# Replacements in an antibody Fv modelled against a CheW-like protein

The starting design was an antibody Fv gripping the C-terminal end of a CheW-like domain-containing protein from Halioglobus sp. All structures and effects on binding here were computational predictions, not measurements.

Target: MTDETKLWCALIPCSRTETWAVPQNCLAEIVTLHTDALQPPAQIIWRERTVPVLDLGGEEGPEWQQPHRDAGLVAVFLGLRGDDCEYWAVAIRGDGLKVAPLVPAEVEDAPGQARDYATAAFTFHGQLCQVPDLDSFQKKIAVSSMVA

Starting design: VH: DVQLQESGPSLVKPSQTLSLTCSVTGDSDTSNFMSWIRKFPGNRLEYMGYVDDDGDTSYNPSLKSRISITRDTSKNQYYLDLNSVTTEDTATYYCANLSKPYWGQGTLVTVSA VL: DIVLTQSPATLSVTPGNSVSLSCRASQSVRGRLHWYQQKSHESPRLLIKFSNELESGIPSRFSGSGSGTDFTLSINSVETEDFGMYFCQQSLRDHRTFGGGTKLEIK

Folding the sequences together gives this model.
């Protein structure tokens, strides 16, 4: 008797070529920022906290603005590093975040396509996904939120 | 409160290694990412690099071939080694915590024959 | 490297007048631009973080503005204690860079 295991993941388009796959329970909230800015801010105020924002798209990436005009999205992550960064966020580019149940039969491992920041890569329904090393990203964001 | 103090030789000969220590005292709950910055004669500041709380480093690309920043957590000390110095390395050297920030008082190092 | 260009190099002012100092980045620093003051024989002192956030303990006559590549530090009603060097610094990249500085001096 075997249990079928489903892993519910958020698929987060972070740039033109990079989609993150993270467990849904790593996320605190998807936030809509109402702004006419074309690029995400370096930080946001969220629930009375200053939360740093990571942007993988950069200056030359696709527009951060979402199709619903005057708005862009960020995904707020639960932090791993306590006092220096309780929460952090990543800019969502493209058509927004999707949540999917990943069953092993629909996932094809693609380790040769993993980016340097990722612990794994796989394809799911024709989409290449990166499994980011979240501790490494939180460290980089903490440093970029420091002023010296 | 946290206090940072740089120490080391004030005079180093060309081609030698400049070695400085940053000593940290005081009570702090924050992680200590520690950077080294120098100020040249003429008031130009240059960021040299930092070491994080895991001991990983990031260096100024122009110094990468001759710089080392390290730490000793048991002594709460951070170290700068700059190899193969020339008179152009004459500067006041600071350590600074990245997060608050706190700065040391600075130490002048003269590189002269 | 992200190059920060400060202008003017020297700014002479009579106490009581207001001034603006410019910092221009070679590429967008996404608001991760900070301003430091350094007086003779002192360590740098943070004034403004993230373009426009006044650091705790800094007088309100200091303010920052700008975004992307163009940033301004403003000092309303300069006081005699304000003379010295002013530097902008970016923290977008692990390798931080500083501007060349503006010397604020008495006219």
């Amino acid at each position: 008797m075997t249990d079928e295991t489903k892993l519910w993941c958020a698929l987060i388009p972070c740039s033109r070529t990079e989609t993150w796959a993270v467990p849904q329970n790593c996320l605190a909230e998807i936030v809509t920022l109402h702004t006419d800015a074309l690029q995400p801010p370096a930080q946001i105020i969220w629930r009375e906290r200053t939360v740093p924002v990571l942007d993988l798209g950069g200056e030359e990436g696709p527009e951060w603005q979402q199709p619903h005009r005057d708005a862009g999205l960020v995904a707020v992550f639960l932090g791993l590093r306590g006092d220096d960064c309780e929460y952090w966020a990543v800019a969502i580019r493209g058509d927004g975040l999707k949540v999917a149940p990943l069953v092993p039969a629909e996932v094809e491992d693609a380790p040769g396509q993993a980016r340097d920041y990722a612990t794994a890569a796989f394809t799911f329904h024709g989409q290449l996904c990166q499994v980011p090393d979240l501790d490494s990203f939180q460290k980089k964001i903490a440093v970029s939120s420091m002023v010296a | 409160d946290v206090q940072l103090q740089e120490s080391g030789p004030s005079l180093v000969k060309p081609s030698q290694t400049l070695s400085l220590t940053c000593s940290v005292t005081g009570d702090s709950d924050t992680s200590n990412f520690m950077s080294w910055i120098r100020k040249f004669p003429g008031n130009r500041l240059e960021y040299m690099g930092y070491v994080d709380d895991d001991g990983d480093t990031s260096y100024n690309p122009s110094l990468k071939s001759r710089i080392s920043i390290t730490r000793d957590t048991s002594k709460n000390q951070y170290y700068l080694d700059l190899n193969s110095v020339t008179t152009e390395d004459t500067a006041t050297y600071y350590c600074a915590n990245l997060s608050k920030p706190y700065w040391g008082q600075g130490t002048l190092v003269t590189v002269s024959a | 490297d992200i190059v920060l260009t400060q202008s003017p190099a020297t700014l002479s002012v009579t106490p009581g007048n207001s001034v603006s100092l410019s910092c221009r980045a070679s590429q967008s620093v996404r608001g991760r631009l900070h301003w430091y003051q350094q007086k003779s024989h002192e360590s740098p002192r943070l004034l403004i973080k993230f373009s426009n956030e006044l650091e705790s303990g800094i007088p309100s006559r200091f303010s920052g503005s700008g975004s992307g590549t163009d940033f301004t530090l403003s000092i309303n009603s300069v006081e005699t204690e304000d003379f010295g060097m002013y530097f902008c610094q970016q923290s977008l990249r692990d390798h931080r860079t500083f501007g060349g500085g503006t010397k604020l001096e008495i006219k």

HC and LC mark the antibody's heavy and light chains, numbered sequentially rather than by an antibody scheme. The target's tail, Val143 to Ala148, lay between the two CDR3 loops, which hydrogen-bonded to its backbone. In CDR-H2, HC Asp52, Asp54 and Asp56 clustered around target Lys139, while CDR-L1 and CDR-L2 reached target Ala42 and Gln43. Each trial was compared with the best design so far, called the reference.

## Trial 1: HC Asp54 to Gln, LC Gln89 to Trp

This pair scored below the starting design. HC Asp54 had formed salt bridges with target Arg81 and Lys139, and LC Gln89 had hydrogen-bonded to the target's Val147 backbone. The variant could not be placed reliably, so lost charge and added bulk were only possible causes.

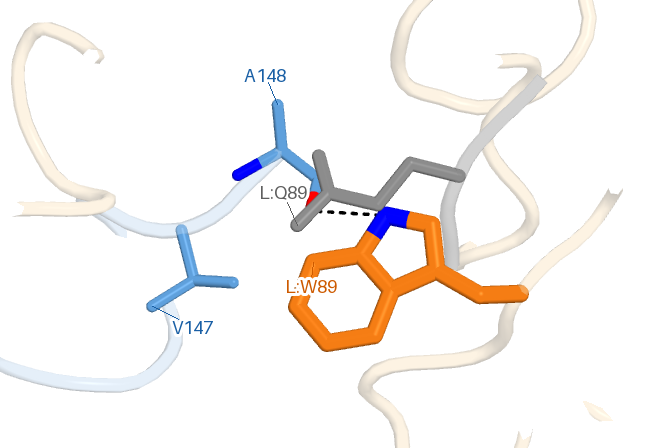
LC Gln89 to Trp, with the old side chain gray, the new one orange, and target Val147 and Ala148 blue. The close-ups each come from a single predicted structure, whose polar contacts are dashed; the discussion ignores those that don't recur across predictions.

## Trial 2: HC Asp54 to His, LC Ser91 to Arg

These replacements also scored below the reference, with no dependable pose. Histidine gave up the same negative charge, while arginine may have been too long where LC Ser91 had bonded to the target's Met146 backbone.

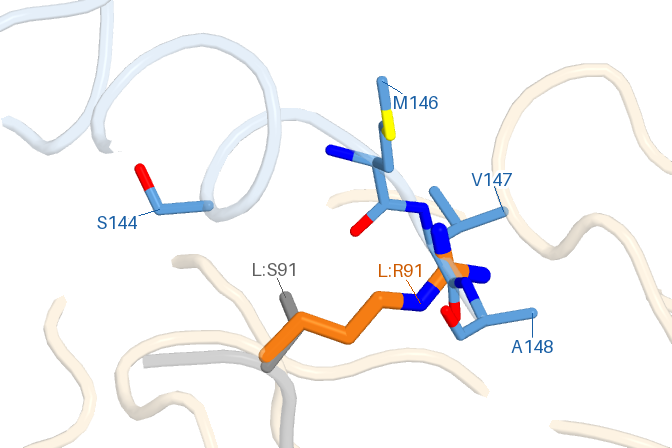
LC Ser91 to Arg, overlaid on the earlier pose near target Ser144 and Met146.

## Trial 3: HC Ser99 to Lys, LC Arg32 to Phe

The variant scored above the reference and took its place. In CDR-H3, HC Lys99 kept the contact with target Met146 and added a salt bridge to target Asp84. LC Phe32 lost arginine's hydrogen bonds but still rested against target Ala42 and Ser144, while nearby LC Arg30 gained bonds to the target backbone at Pro41 and Val53. Either replacement could have driven the gain.

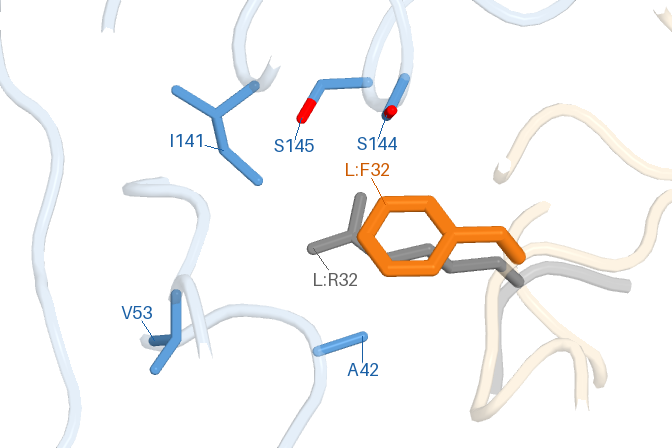
LC Arg32 to Phe among target Ala42, Val53 and Ser144.

## Trial 4: HC Met34 to Trp, HC Lys100 to Arg, LC Ser91 to Thr

Together these scored above the reference, and all were carried forward. Neither HC position touched the target consistently, before or after. LC Thr91 kept serine's bond to the target's Ser144 backbone and added packing and another hydrogen bond there. Its extra methyl may have improved the fit, although indirect HC effects remained possible.

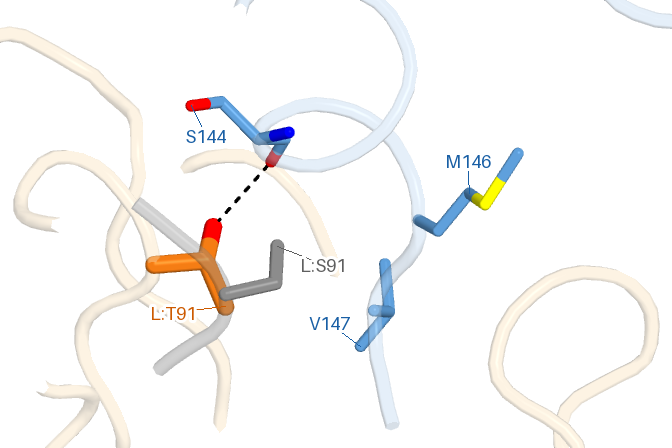
LC Ser91 to Thr beside target Ser144, Met146 and Val147.

## Trial 5: LC Thr91 to Ser, LC Arg96 to Phe

This CDR-L3 pair scored below the reference. Serine retained threonine's contacts, whereas LC Phe96 lay against target Val143 and Ala148 without arginine's hydrogen bonds to the tail backbone. That trade may have hurt, but it could not be separated from the reversion.

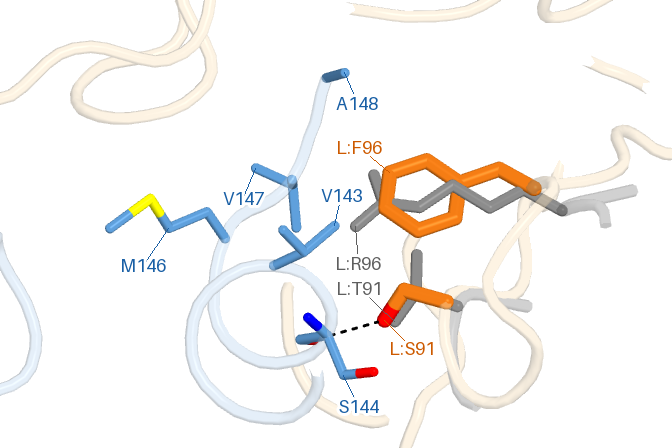
LC Arg96 to Phe and Thr91 to Ser near target Val143, Ser144 and Ala148.

## Trial 6: HC Phe33 to Trp, LC Phe32 to Tyr

The aromatic swaps scored about level with the reference and were not kept. HC Trp33 still covered target Val143 and Met146, and LC Tyr32 added a bond to the target's Ala42 backbone while losing contact with Ile141. Both sites seemed to tolerate another ring, unless opposing effects cancelled.

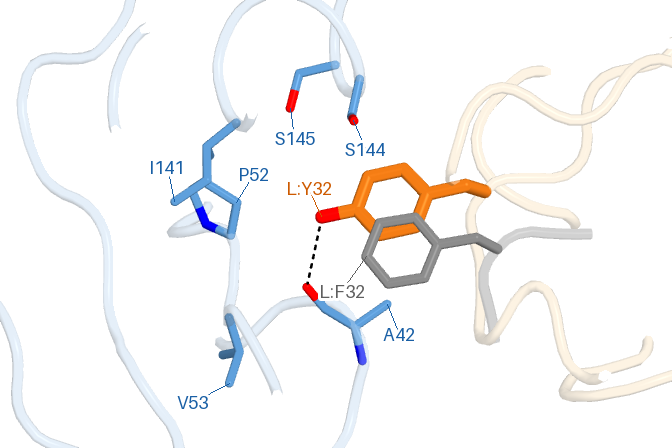
LC Phe32 to Tyr with target Ala42, Ile141 and Ser144.

## Trial 7: HC Asp54 to Tyr, LC Leu92 to Val, LC Asp94 to Asn

The combination scored below the reference. HC Tyr54 offered a hydrogen bond to target Arg81 in place of salt bridges to Arg81 and Lys139. LC Val92 bonded through its backbone to target Ser144, and LC Asn94 grazed target Val143. Since the old LC residues had made little contact, the lost HC charge looked the likelier cause.

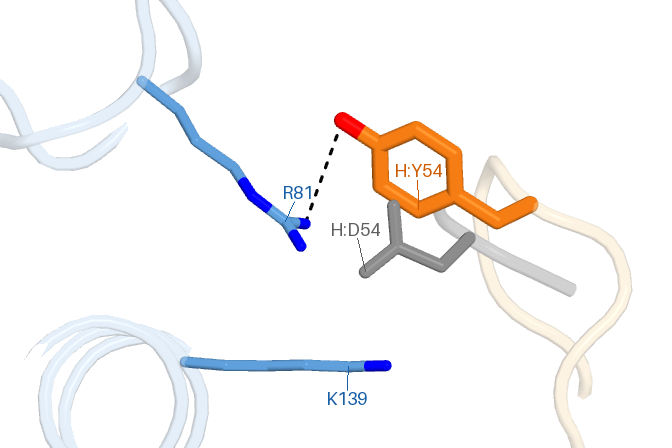
HC Asp54 to Tyr near target Arg81 and Lys139.

## Trial 8: LC Phe32 to Lys, LC Leu92 to Thr, LC Arg96 to Asn

This set scored far below the reference. It removed the LC Phe32 ring from target Ala42, Ile141 and Ser144, along with the arginine that had bonded to the tail. Without a trustworthy pose, the contacts could not show which mattered.

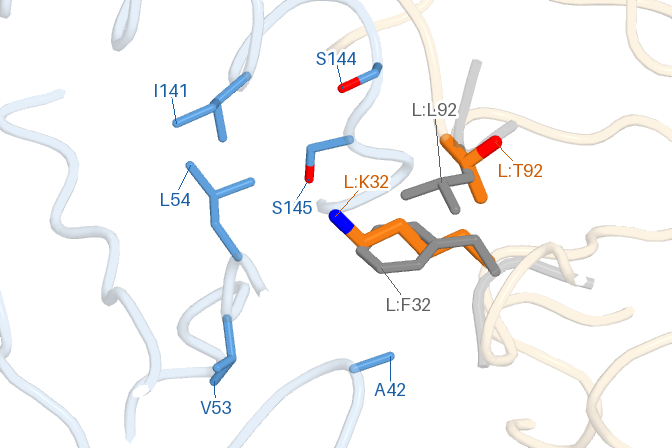
LC Phe32 to Lys and Leu92 to Thr near target Ala42, Ile141 and Ser144.

## Trial 9: HC Asp52 to Ser, HC Asp56 to Met

With these acids replaced, the design scored below the reference. Both had paired with target Lys139; now HC Ser52 made no lasting contact and HC Met56 merely leaned on the lysine. HC Asp53 and Asp54 also lost salt bridges to target Arg81, suggesting that the acidic loop worked as a unit.

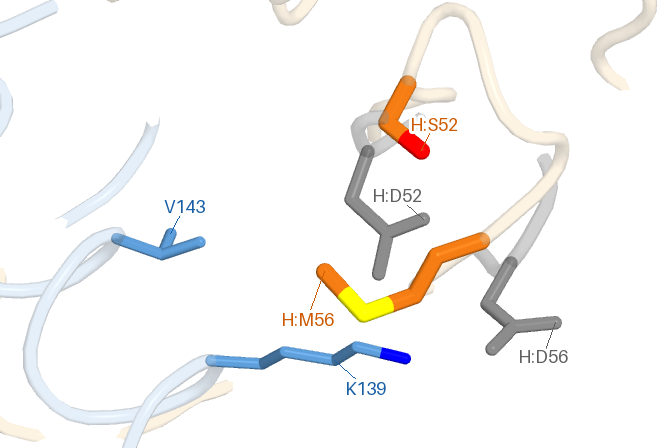
HC Asp52 to Ser and Asp56 to Met beside target Lys139 and Val143.

## Trial 10: HC Leu98 to Ile, LC Phe32 to Val

The two branched replacements scored below the reference. HC Ile98 preserved leucine's contacts and added target Ala148, but LC Val32 only brushed target Ala42 and Ser144. LC Phe50 also lost packing against target Gln43 and Val147. Valine was probably too short to stand in for a ring.

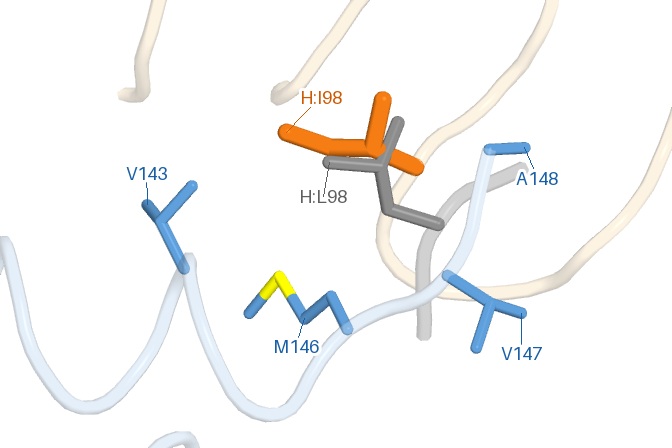
HC Leu98 to Ile near target Met146, Val147 and Ala148.

## Trial 11: LC Gln89 to Asn, LC Thr91 to Lys

Here the variant scored far below the reference and had no reliable placement. LC Gln89 had only skimmed the tail, whereas LC Thr91 had fitted against target Ser144. As with arginine earlier, a long cation at LC position 91 may have crowded the tail.

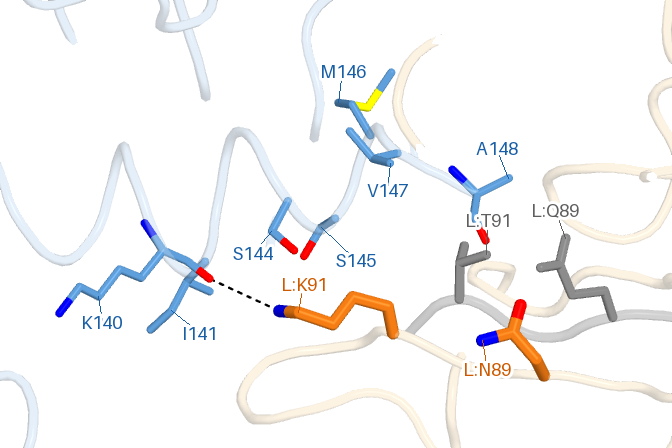
LC Thr91 to Lys and Gln89 to Asn near target Ser144, Val147 and Ala148.

## Trial 12: LC Glu55 to Leu, LC Arg96 to Asn

This pair scored above the reference and was adopted. LC position 55 made no sustained target contact either way, and LC Asn96 lost arginine's bonds to the tail, just grazing target Met146. New packing appeared elsewhere: HC Phe33 on target Ala142, HC Tyr50 on target Met146, and HC Leu98 on target Val147. That may have compensated, though the contacts gave no clear explanation. LC Arg96 was evidently dispensable here, pointing suspicion in trial 8 toward the other replacements.

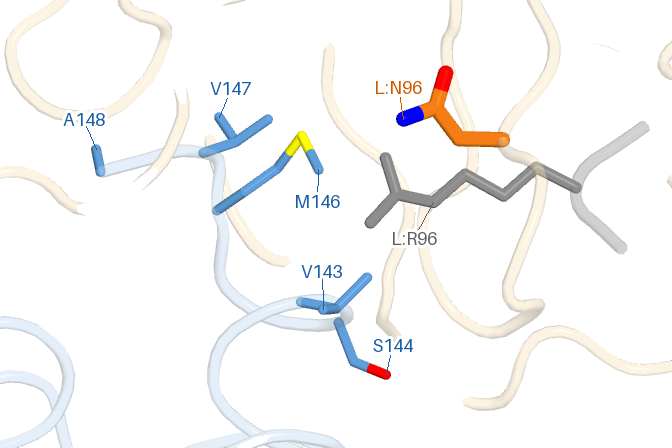
LC Arg96 to Asn beside target Val143, Met146 and Ala148.

## Trial 13: HC Asn32 to Glu, HC Phe33 to Leu, LC Ser28 to Tyr

These scored far below the new reference, leaving the pose uncertain. HC Asn32 had touched target Asp84, which glutamate might repel, and leucine removed the ring covering target Ala142, Val143 and Met146. LC Ser28 had made no regular contact.

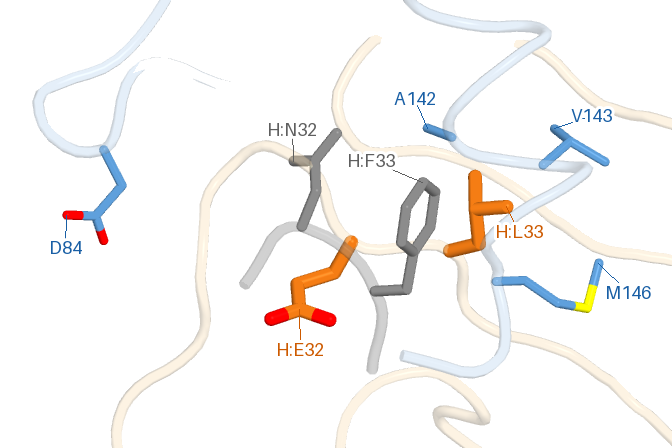
HC Asn32 to Glu and Phe33 to Leu near target Asp84, Val143 and Met146.

## Trial 14: HC Asp29 to Val, HC Asn32 to Gly

The CDR-H1 pair scored above the reference and was kept. HC Gly32 retained the backbone hydrogen bond to target Asp84 without asparagine's packing, while HC position 29 stayed off the interface. Contacts did not explain the gain; altered loop shape or reduced negative charge might have contributed.

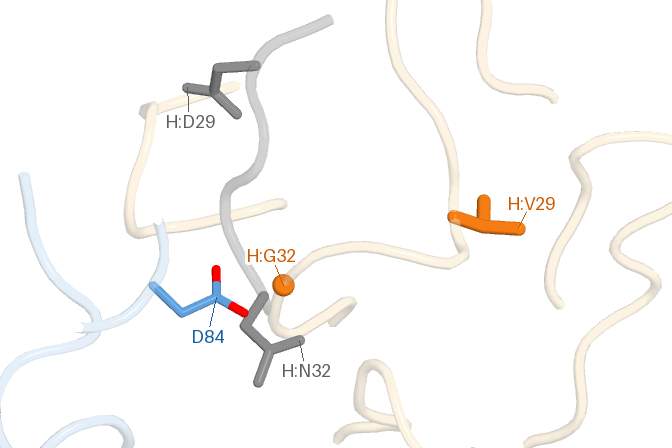
HC Asn32 to Gly and Asp29 to Val with target Asp84.

## Trial 15: HC Phe33 to Arg, LC Gly31 to Ile, LC Glu53 to Tyr

The variant scored far below the reference and could not be positioned with confidence. Arginine put charge where HC Phe33 had met a nonpolar patch, isoleucine added bulk near target Ala42, and tyrosine replaced a hydrogen-bond partner of target Gln43 and Thr50. Any of these could have hurt.

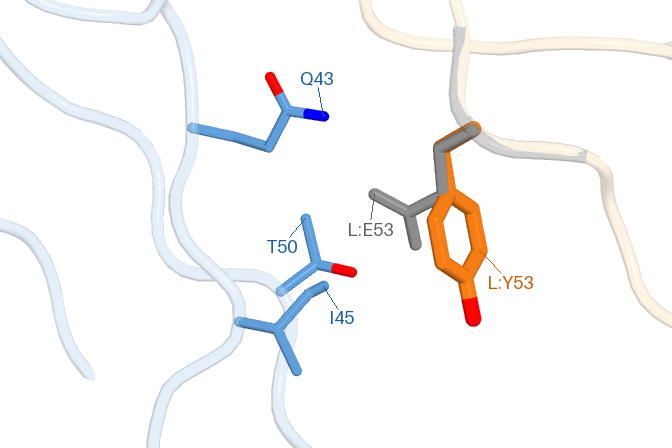
LC Glu53 to Tyr, overlaid on the earlier pose near target Gln43, Ile45 and Thr50.

## The final design and what the predictions favored

The best design came from trial 14 and scored far above the start, with a confidently predicted interface. It carried HC Val29, Gly32, Trp34, Lys99 and Arg100, plus LC Phe32, Leu55, Thr91 and Asn96.

Final design: VH: DVQLQESGPSLVKPSQTLSLTCSVTGDSVTSGFWSWIRKFPGNRLEYMGYVDDDGDTSYNPSLKSRISITRDTSKNQYYLDLNSVTTEDTATYYCANLKRPYWGQGTLVTVSA VL: DIVLTQSPATLSVTPGNSVSLSCRASQSVRGFLHWYQQKSHESPRLLIKFSNELLSGIPSRFSGSGSGTDFTLSINSVETEDFGMYFCQQTLRDHNTFGGGTKLEIK

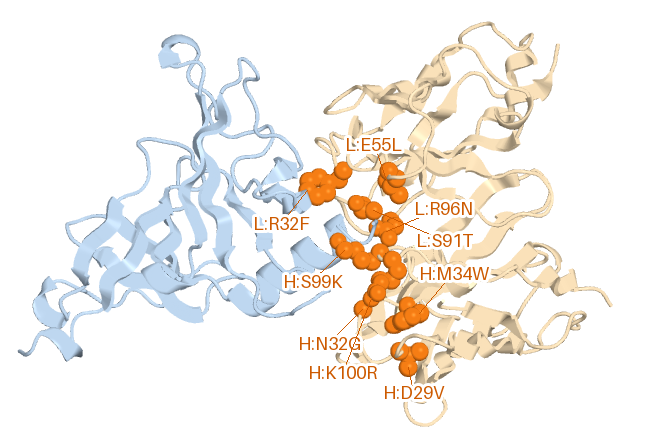
The final complex, with the target pale blue, the binder pale orange and changed side chains as orange spheres.

Because replacements always came in groups, preferences at single positions remained inferences. The predictions favored aromatic rings at HC 33, over target Val143 and Met146, and at LC 32, against target Ala42 and Ser144. Along the tail, they favored a small hydroxyl side chain at LC 91, with HC Leu98 and Lys99 supplying packing and backbone hydrogen bonds. Acids at HC 52, 54 and 56 suited the target's basic patch of Arg81 and Lys139.

The changes to avoid, on these predictions, were neutralizing that acidic loop, exchanging either ring for an aliphatic or charged side chain, and putting a long cation at LC 91.